# Reshaping a nanobody against YoeB

Let's begin with the surface our nanobody covered on YoeB, a bacterial endoribonuclease. It was a patch of beta strands, bordered by a loop that mixed greasy and acidic side chains and by the protein's C-terminal tail. Every structure and outcome here was computed, and none was measured.

The target: MSWKIILSKQAAKDAKKIASAGLKPKVQKLLGILQENPYQPPYEKLVGDLKDYYSRRINIQHRLVYQVLESERMIKILRMWSHYE

The starting nanobody: QWQLVESGGGLVQAGGSLRLSCTASGRVPILLLVGWYRQTAGNEREWVAYILIDDRTKYADSVKGRFTISRDNAKNTVYLQMNSLKPEDTAVYYCAAATNGRRFLAKEGDYDSWGQGTPVTVSS

Co-folded model of the target and the binder:
């Protein structure tokens, strides 16, 4: 049973930057994986007040941060643009 | 490289208001949490409020109903609106951000970056 994907306003803005960086195919593949099973590894589960939140790498510099809303069977993408140092 | 800079502090009479700003600049990573702390001389920093990546907010009991934290993503800025100020709110206010989800406990030691502080004085 598939999960519904929604984007926050900020994630939609991030997606434009991702597309300009040539990363759209990688993100689309990750979203497909999430639609089938948001718990399929690899991912990082966040802790504390963000324990319902997850992070996956898009590449070495960019991450996808999302919330799993189990009761609605929805996945909310919060951000997809990041610089890790 | 990235940094946080606070602004908006100053001198205000009891009952007054101030709005503090915390602006992130440089190669800003995803900020999972941005928080405000305050410190008086000789004491540990005291947590005031934080805002999460999903816009949920939390406040210390001492400021509930008087302070409001908010965020403007277009400006990479988090605000602390401080109303009904009391002399005991006098402190240096610091903002801090957490970017590491494995240590994200909303405690002072879990923040990756701190601003330099902005002093607030509330006179009676």
């Amino acid at each position: 049973m598939s999960w519904k994907i929604i984007l926050s306003k900020q994630a939609a803005k991030d997606a434009k930057k991702i597309a300009s960086a040539g990363l759209k195919p990688k993100v689309q593949k990750l979203l497909g994986i999430l639609q089938e099973n948001p718990y399929q590894p690899p991912y990082e589960k966040l802790v504390g007040d963000l324990k319902d939140y997850y992070s996956r790498r898009i590449n070495i510099q960019h991450r996808l941060v999302y919330q799993v809303l189990e009761s609605e069977r929805m996945i909310k993408i919060l951000r997809m643009w990041s610089h890790y140092e | 490289q990235w940094q946080l800079v606070e602004s908006g502090g100053g001198l205000v009479q009891a009952g007054g208001s101030l709005r503090l700003s915390c602006t992130a600049s440089g190669r800003v990573p995803i900020l999972l949490l941005v928080g405000w702390y305050r410190q008086t001389a000789g004491n540990e920093r005291e947590w005031v409020a934080y805002i999460l990546i999903d816009d949920r907010t939390k406040y210390a009991d001492s400021v509930k109903g008087r302070f409001t934290i908010s965020r403007d993503n277009a400006k990479n800025t988090v605000y602390l609106q401080m109303n009904s100020l009391k002399p005991e709110d006098t402190a240096v206010y610091y903002c801090a951000a957490a970017t590491n989800g494995r240590r994200f406990l909303a405690k002072e030691g879990d923040y990756d970056s701190w601003g330099q502080g902005t002093p607030v004085t509330v006179s009676s």

We'll number each chain sequentially, without an antibody scheme. At the outset, the binder's CDR1 laid Ile30 against the strands, CDR2 reached YoeB's Asp49 and Tyr53, and CDR3 met the loop around the target's Val47. Each variant was made from the best design so far, which we'll call the parent.

## Ala106 to Arg

This CDR3 mutation scored above the starting design and became the parent. Neither side chain held a lasting contact with YoeB, so direct contacts didn't explain the gain. Nearby, the binder's Arg102 began packing against the target's Glu44, suggesting an indirect effect.

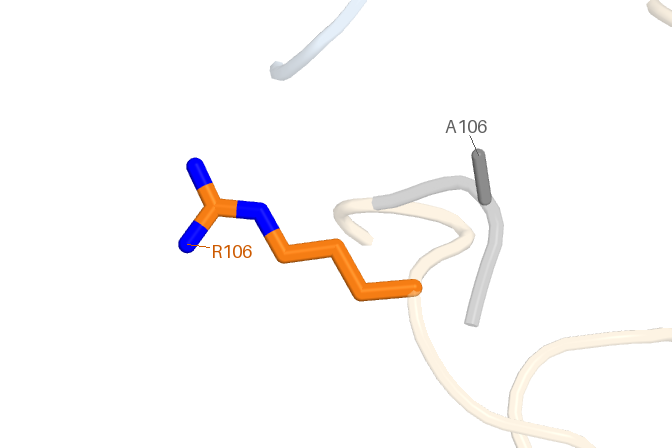
Ala106 to Arg, with the old side chain gray and the new one orange; target residues, blue in close-ups, were too distant to draw. In every panel, a dashed line is a polar contact in that particular model; some don't hold up in repeat predictions, and the text doesn't count them.

## Leu32 to Tyr and Phe104 to Trp

Together, these left predicted affinity about unchanged, and the parent stayed. In CDR1, tyrosine covered the same target residues as leucine: Leu46, Leu50 and Val65. In CDR3, tryptophan lay against YoeB's Gly48 and Asp49 instead of Val47 and Gly48. There seemed to be room for bigger side chains, but no net reward.

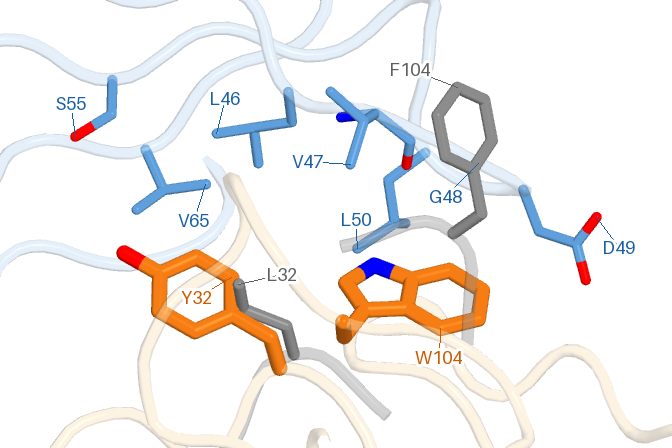
Leu32 to Tyr and Phe104 to Trp, with YoeB's Leu46 through Leu50, Ser55 and Val65.

## Arg56 to Met and Arg102 to Lys

This pair was expected to reduce affinity. In CDR2, Arg56 had formed a salt bridge with YoeB's Asp52 and a hydrogen bond with Tyr53, and methionine kept neither. In CDR3, lysine preserved the bridge to the target's Glu44. That pointed toward position 56, though the mutations weren't separated.

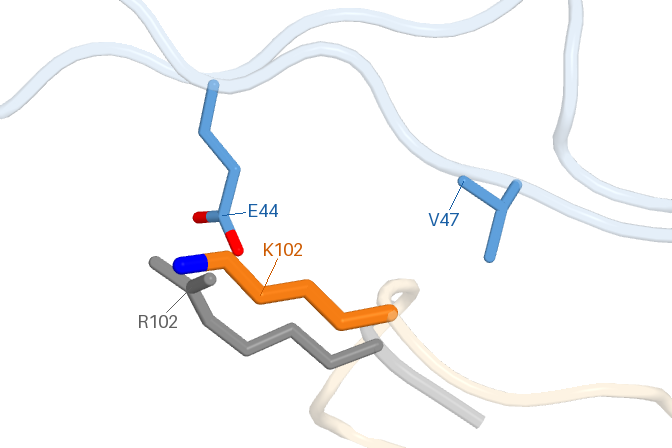
Arg102 to Lys, beside the target's Glu44 and Val47.

## Pro29 to Gln and Arg56 to Tyr

Here we saw a large predicted loss. Pro29, in CDR1, had only grazed YoeB's Ser82 and Tyr84, while Arg56 had paired with its Asp52. The variant couldn't be placed reliably, so lost loop stiffness and lost charge were only possible explanations.

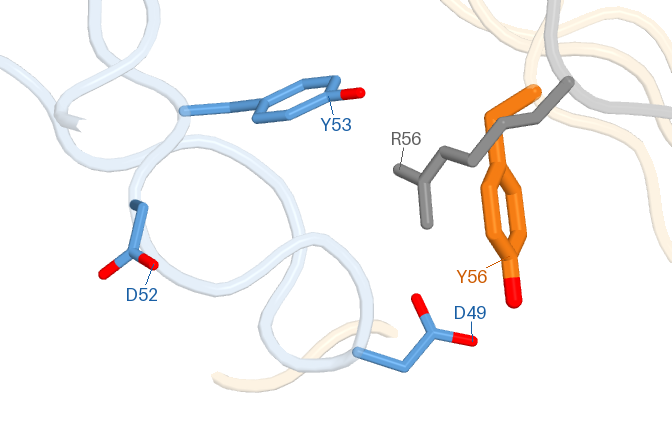
Arg56 to Tyr, with YoeB's Asp49, Asp52 and Tyr53.

## Gly101 to Ile

Isoleucine at this CDR3 position was predicted to destabilize the complex. Glycine had shared a backbone hydrogen bond with the target's Val47. Isoleucine traded it for packing against Glu44, Leu46 and Ser55, and the binder's Arg102 lost its salt bridge to Glu44.

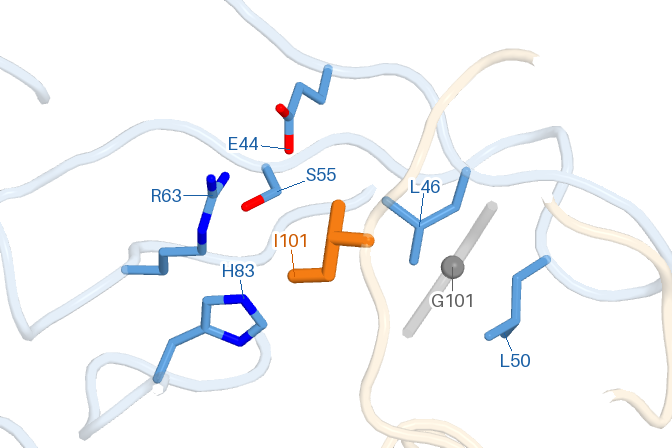
Gly101 to Ile, among target residues including Glu44, Leu46 and Ser55.

## Gly101 to Phe

Phenylalanine also scored below the parent. Its ring reached YoeB's Glu44, Leu46, Ser55 and Val65, but the backbone bond to Val47 was gone again. Apparently, broader packing couldn't pay for it.

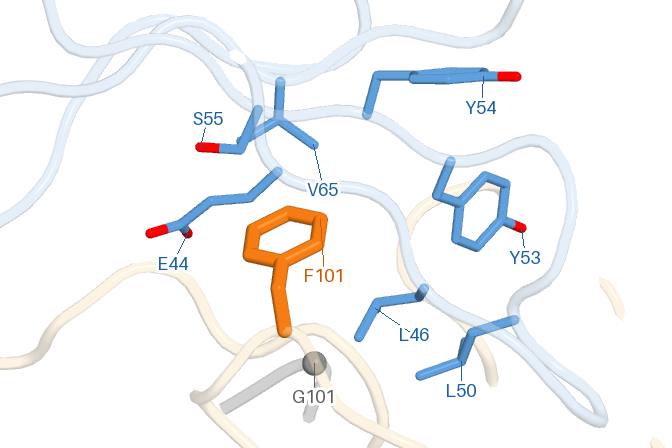
Gly101 to Phe, with target residues including Glu44, Leu46, Ser55 and Val65.

## Gly101 to Ala

Alanine brought a predicted loss as well. It added just a methyl group, which touched the target's Leu46, yet the Val47 bond still disappeared. Glycine probably allowed a close approach or backbone shape that side chains hindered.

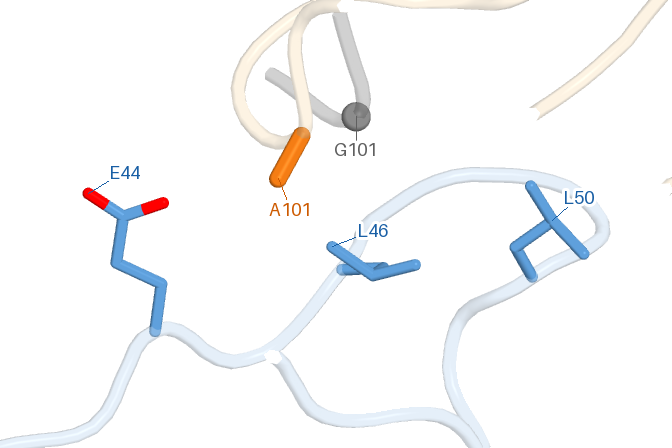
Gly101 to Ala, beside YoeB's Glu44, Leu46 and Leu50.

## Phe104 to Ser

This variant scored about level with the parent and wasn't kept. Phenylalanine had rested on the target's Val47 and Gly48, whereas serine merely brushed Val47. In this parent, at least, the ring seemed dispensable.

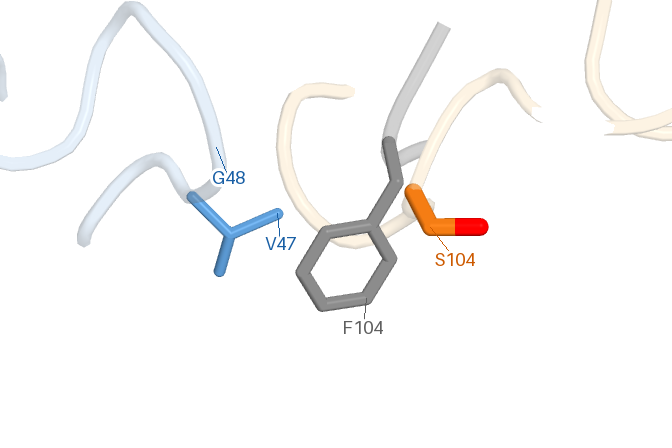
Phe104 to Ser, with the target's Val47 and Gly48.

## Asp54 to Arg

Reversing this CDR2 charge was expected to reduce affinity sharply. Aspartate had hydrogen-bonded to YoeB's Tyr53 and nestled against Leu78. No trustworthy arrangement emerged for the variant; perhaps a long, positive side chain couldn't fit where a short hydrogen-bond acceptor had.

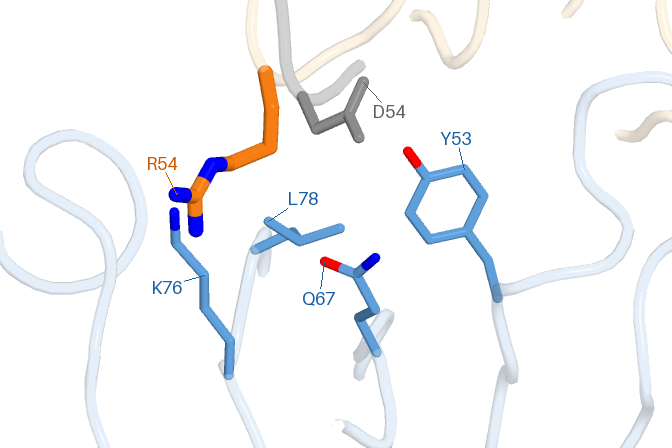
Asp54 to Arg, laid onto the parent's pose, with YoeB's Tyr53, Gln67, Lys76 and Leu78.

## Ile30 to Val

Trimming this CDR1 side chain was predicted to destabilize the complex. Isoleucine had pressed against the target's Val65, Arg79 and Trp81 and made a backbone hydrogen bond with Ser82. Valine only skimmed that surface and lacked the bond, so one extra carbon may have helped seat the loop.

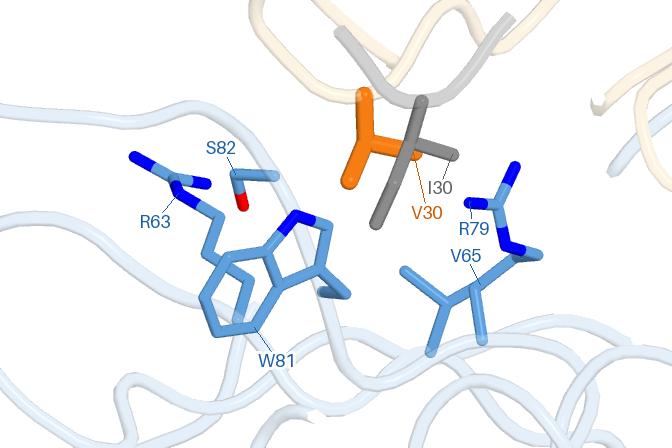
Ile30 to Val, with YoeB's Arg63, Val65, Arg79, Trp81 and Ser82.

## Val28 to Thr and Ile53 to Leu

These gave a large predicted gain, and both joined Arg106 in the new parent. In CDR1, Val28 had hardly reached YoeB's Trp81, while Thr28 made a backbone hydrogen bond to it. In CDR2, leucine kept isoleucine's packing against the target's Tyr53, Val65, Leu78 and Arg79, and added a backbone hydrogen bond to Tyr53.

Elsewhere, the binder's Trp2 settled against YoeB's Tyr84, and its Arg27 exchanged packing on that tyrosine for a backbone hydrogen bond, although its Lys58 lost a salt bridge to the target's Asp49. The loops seemed to fit better overall, but we couldn't credit either mutation alone.

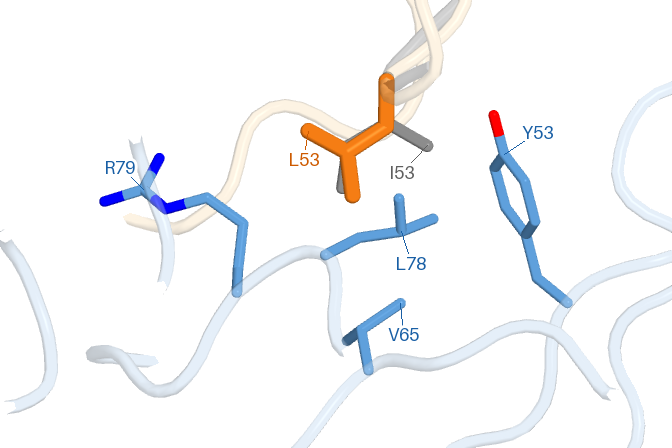
Ile53 to Leu, with the target's Tyr53, Val65, Leu78 and Arg79.

## Arg56 to Glu

Glutamate scored far below the new parent. The salt bridge to YoeB's Asp52 gave way to one with Lys51, and the binder shifted, losing backbone hydrogen bonds to the target's Trp81 and Tyr84. Repulsion between the acids may have driven that move.

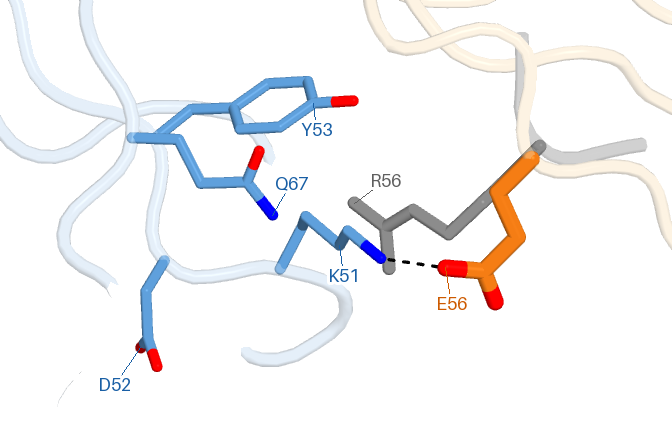
Arg56 to Glu, with YoeB's Lys51, Asp52, Tyr53 and Gln67.

## Asp54 to Ile

This mutation was predicted to destabilize the complex severely. In this parent, Asp54 hydrogen-bonded to both Tyr53 and Gln67 of YoeB, something a hydrocarbon side chain couldn't do. That was a plausible cause, though the variant's placement was too uncertain to check.

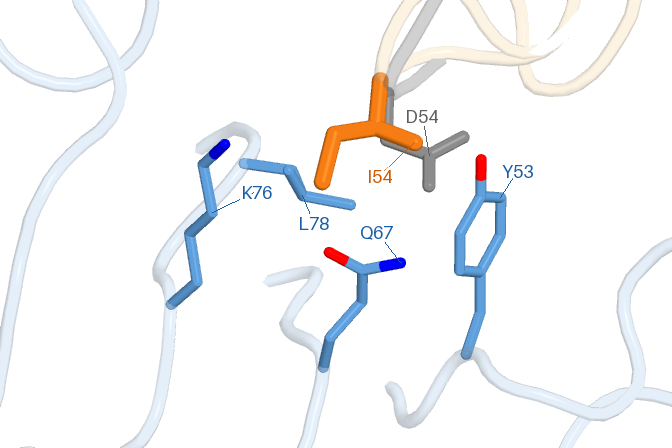
Asp54 to Ile, overlaid on the parent's pose, with the target's Tyr53, Gln67, Lys76 and Leu78.

## Pro29 to Phe and Asp54 to Trp

A steep predicted loss followed. The parent's Pro29 had leaned on YoeB's Tyr84, and Asp54 had bonded to its Tyr53 and Gln67. Either bulky replacement could have interfered, and there was no dependable model to tell us which.

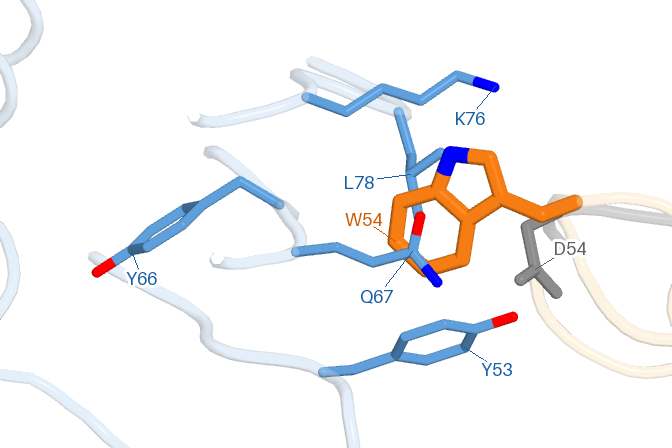
Asp54 to Trp, laid onto the parent's pose, with target residues including Tyr53, Gln67 and Leu78.

## Pro29 to Leu

Leucine here was expected to reduce affinity greatly. Proline's contact with the target's Tyr84 gave way to an unresolved binding position. Since nothing else had changed, we could suspect that proline's rigid ring helped shape CDR1.

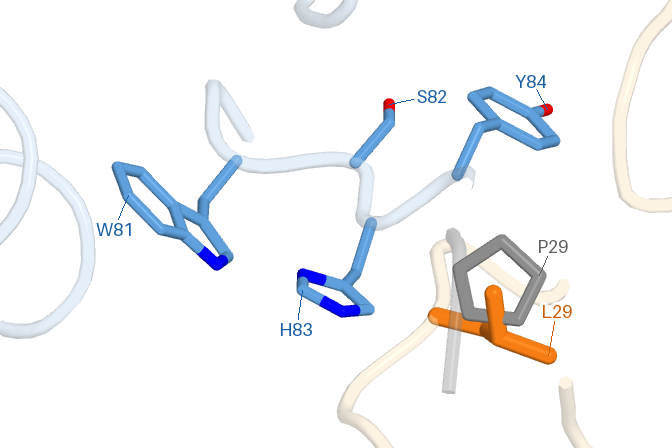
Pro29 to Leu, beside YoeB's Trp81 through Tyr84.

## Gly101 to Pro and Phe104 to Met

This variant scored far below the parent. Proline, which has no amide hydrogen and restricts the backbone, touched YoeB's Leu46 and Arg63 but lost the Val47 bond. Methionine retained contact with Val47 but not Gly48, and the binder's Arg102 came near the target's like-charged Arg57. Earlier results made proline the likelier culprit, without proving it.

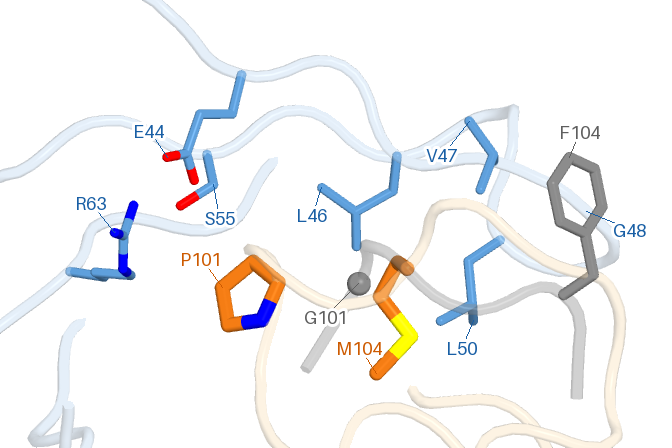
Gly101 to Pro and Phe104 to Met, with target residues including Leu46, Val47, Gly48 and Arg63.

## Phe104 to Thr

Threonine produced a predicted loss. Packing on YoeB's Val47 and Gly48 dwindled to glancing contact. Yet serine had shed that packing without evident cost in the earlier parent, so the contacts alone didn't explain the difference.

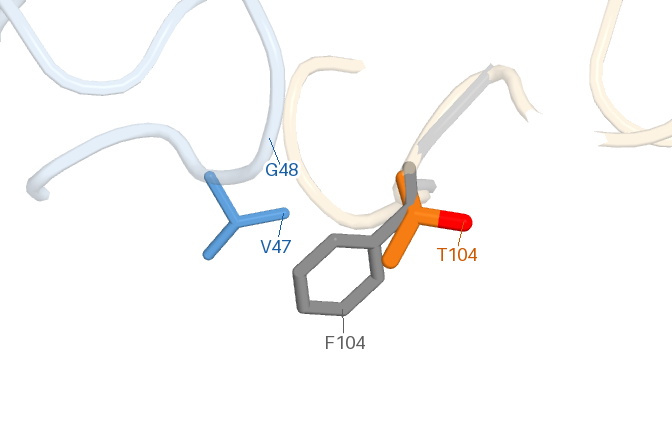
Phe104 to Thr, beside the target's Val47 and Gly48.

## Arg56 to Thr

This mutation was predicted to destabilize the complex strongly. Short, neutral threonine found nothing to replace the bridge to YoeB's Asp52. The binder's Trp2 and Arg27 also let go of the target's Tyr84, suggesting that the effect spread across the interface.

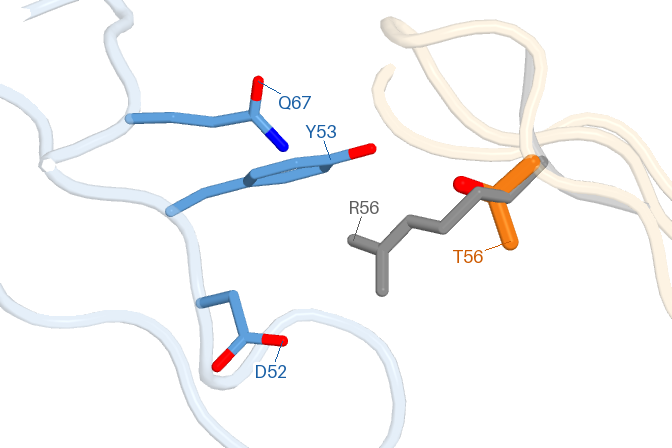
Arg56 to Thr, with YoeB's Asp52, Tyr53 and Gln67.

## Taking stock

The best design carried Val28 to Thr, Ile53 to Leu and Ala106 to Arg, with Arg106 now forming a salt bridge to YoeB's Asp49. It scored far above the start, though confidence in its modelled interface was moderate.

Its sequence: QWQLVESGGGLVQAGGSLRLSCTASGRTPILLLVGWYRQTAGNEREWVAYILLDDRTKYADSVKGRFTISRDNAKNTVYLQMNSLKPEDTAVYYCAAATNGRRFLRKEGDYDSWGQGTPVTVSS

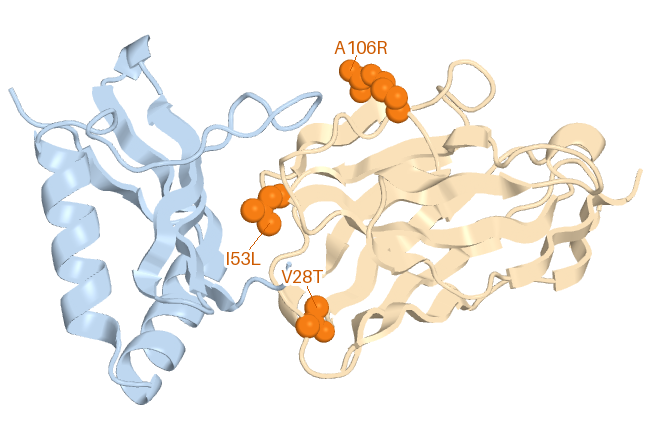
The final complex, with the target pale blue, the binder pale orange and side chains that differ from the start as orange spheres.

So what does YoeB want from a binder? Over its strands, the predictions favor well-fitted aliphatic side chains at binder positions 30 and 53, with Thr28 and Leu53 together making backbone hydrogen bonds and Pro29 beside the target's tail. They favor a short hydrogen-bond acceptor, Asp54, facing the target's Tyr53 and Gln67, and a long, positive Arg56 facing its Asp52. In CDR3, they favor glycine at 101, bonded to the backbone of YoeB's Val47, while position 104 gave a mixed picture.

They argue against shortening Ile30, replacing Pro29, putting bulk at 54, removing or reversing the charge at 56, or adding a side chain at 101, where extra packing never made up for the lost backbone bond.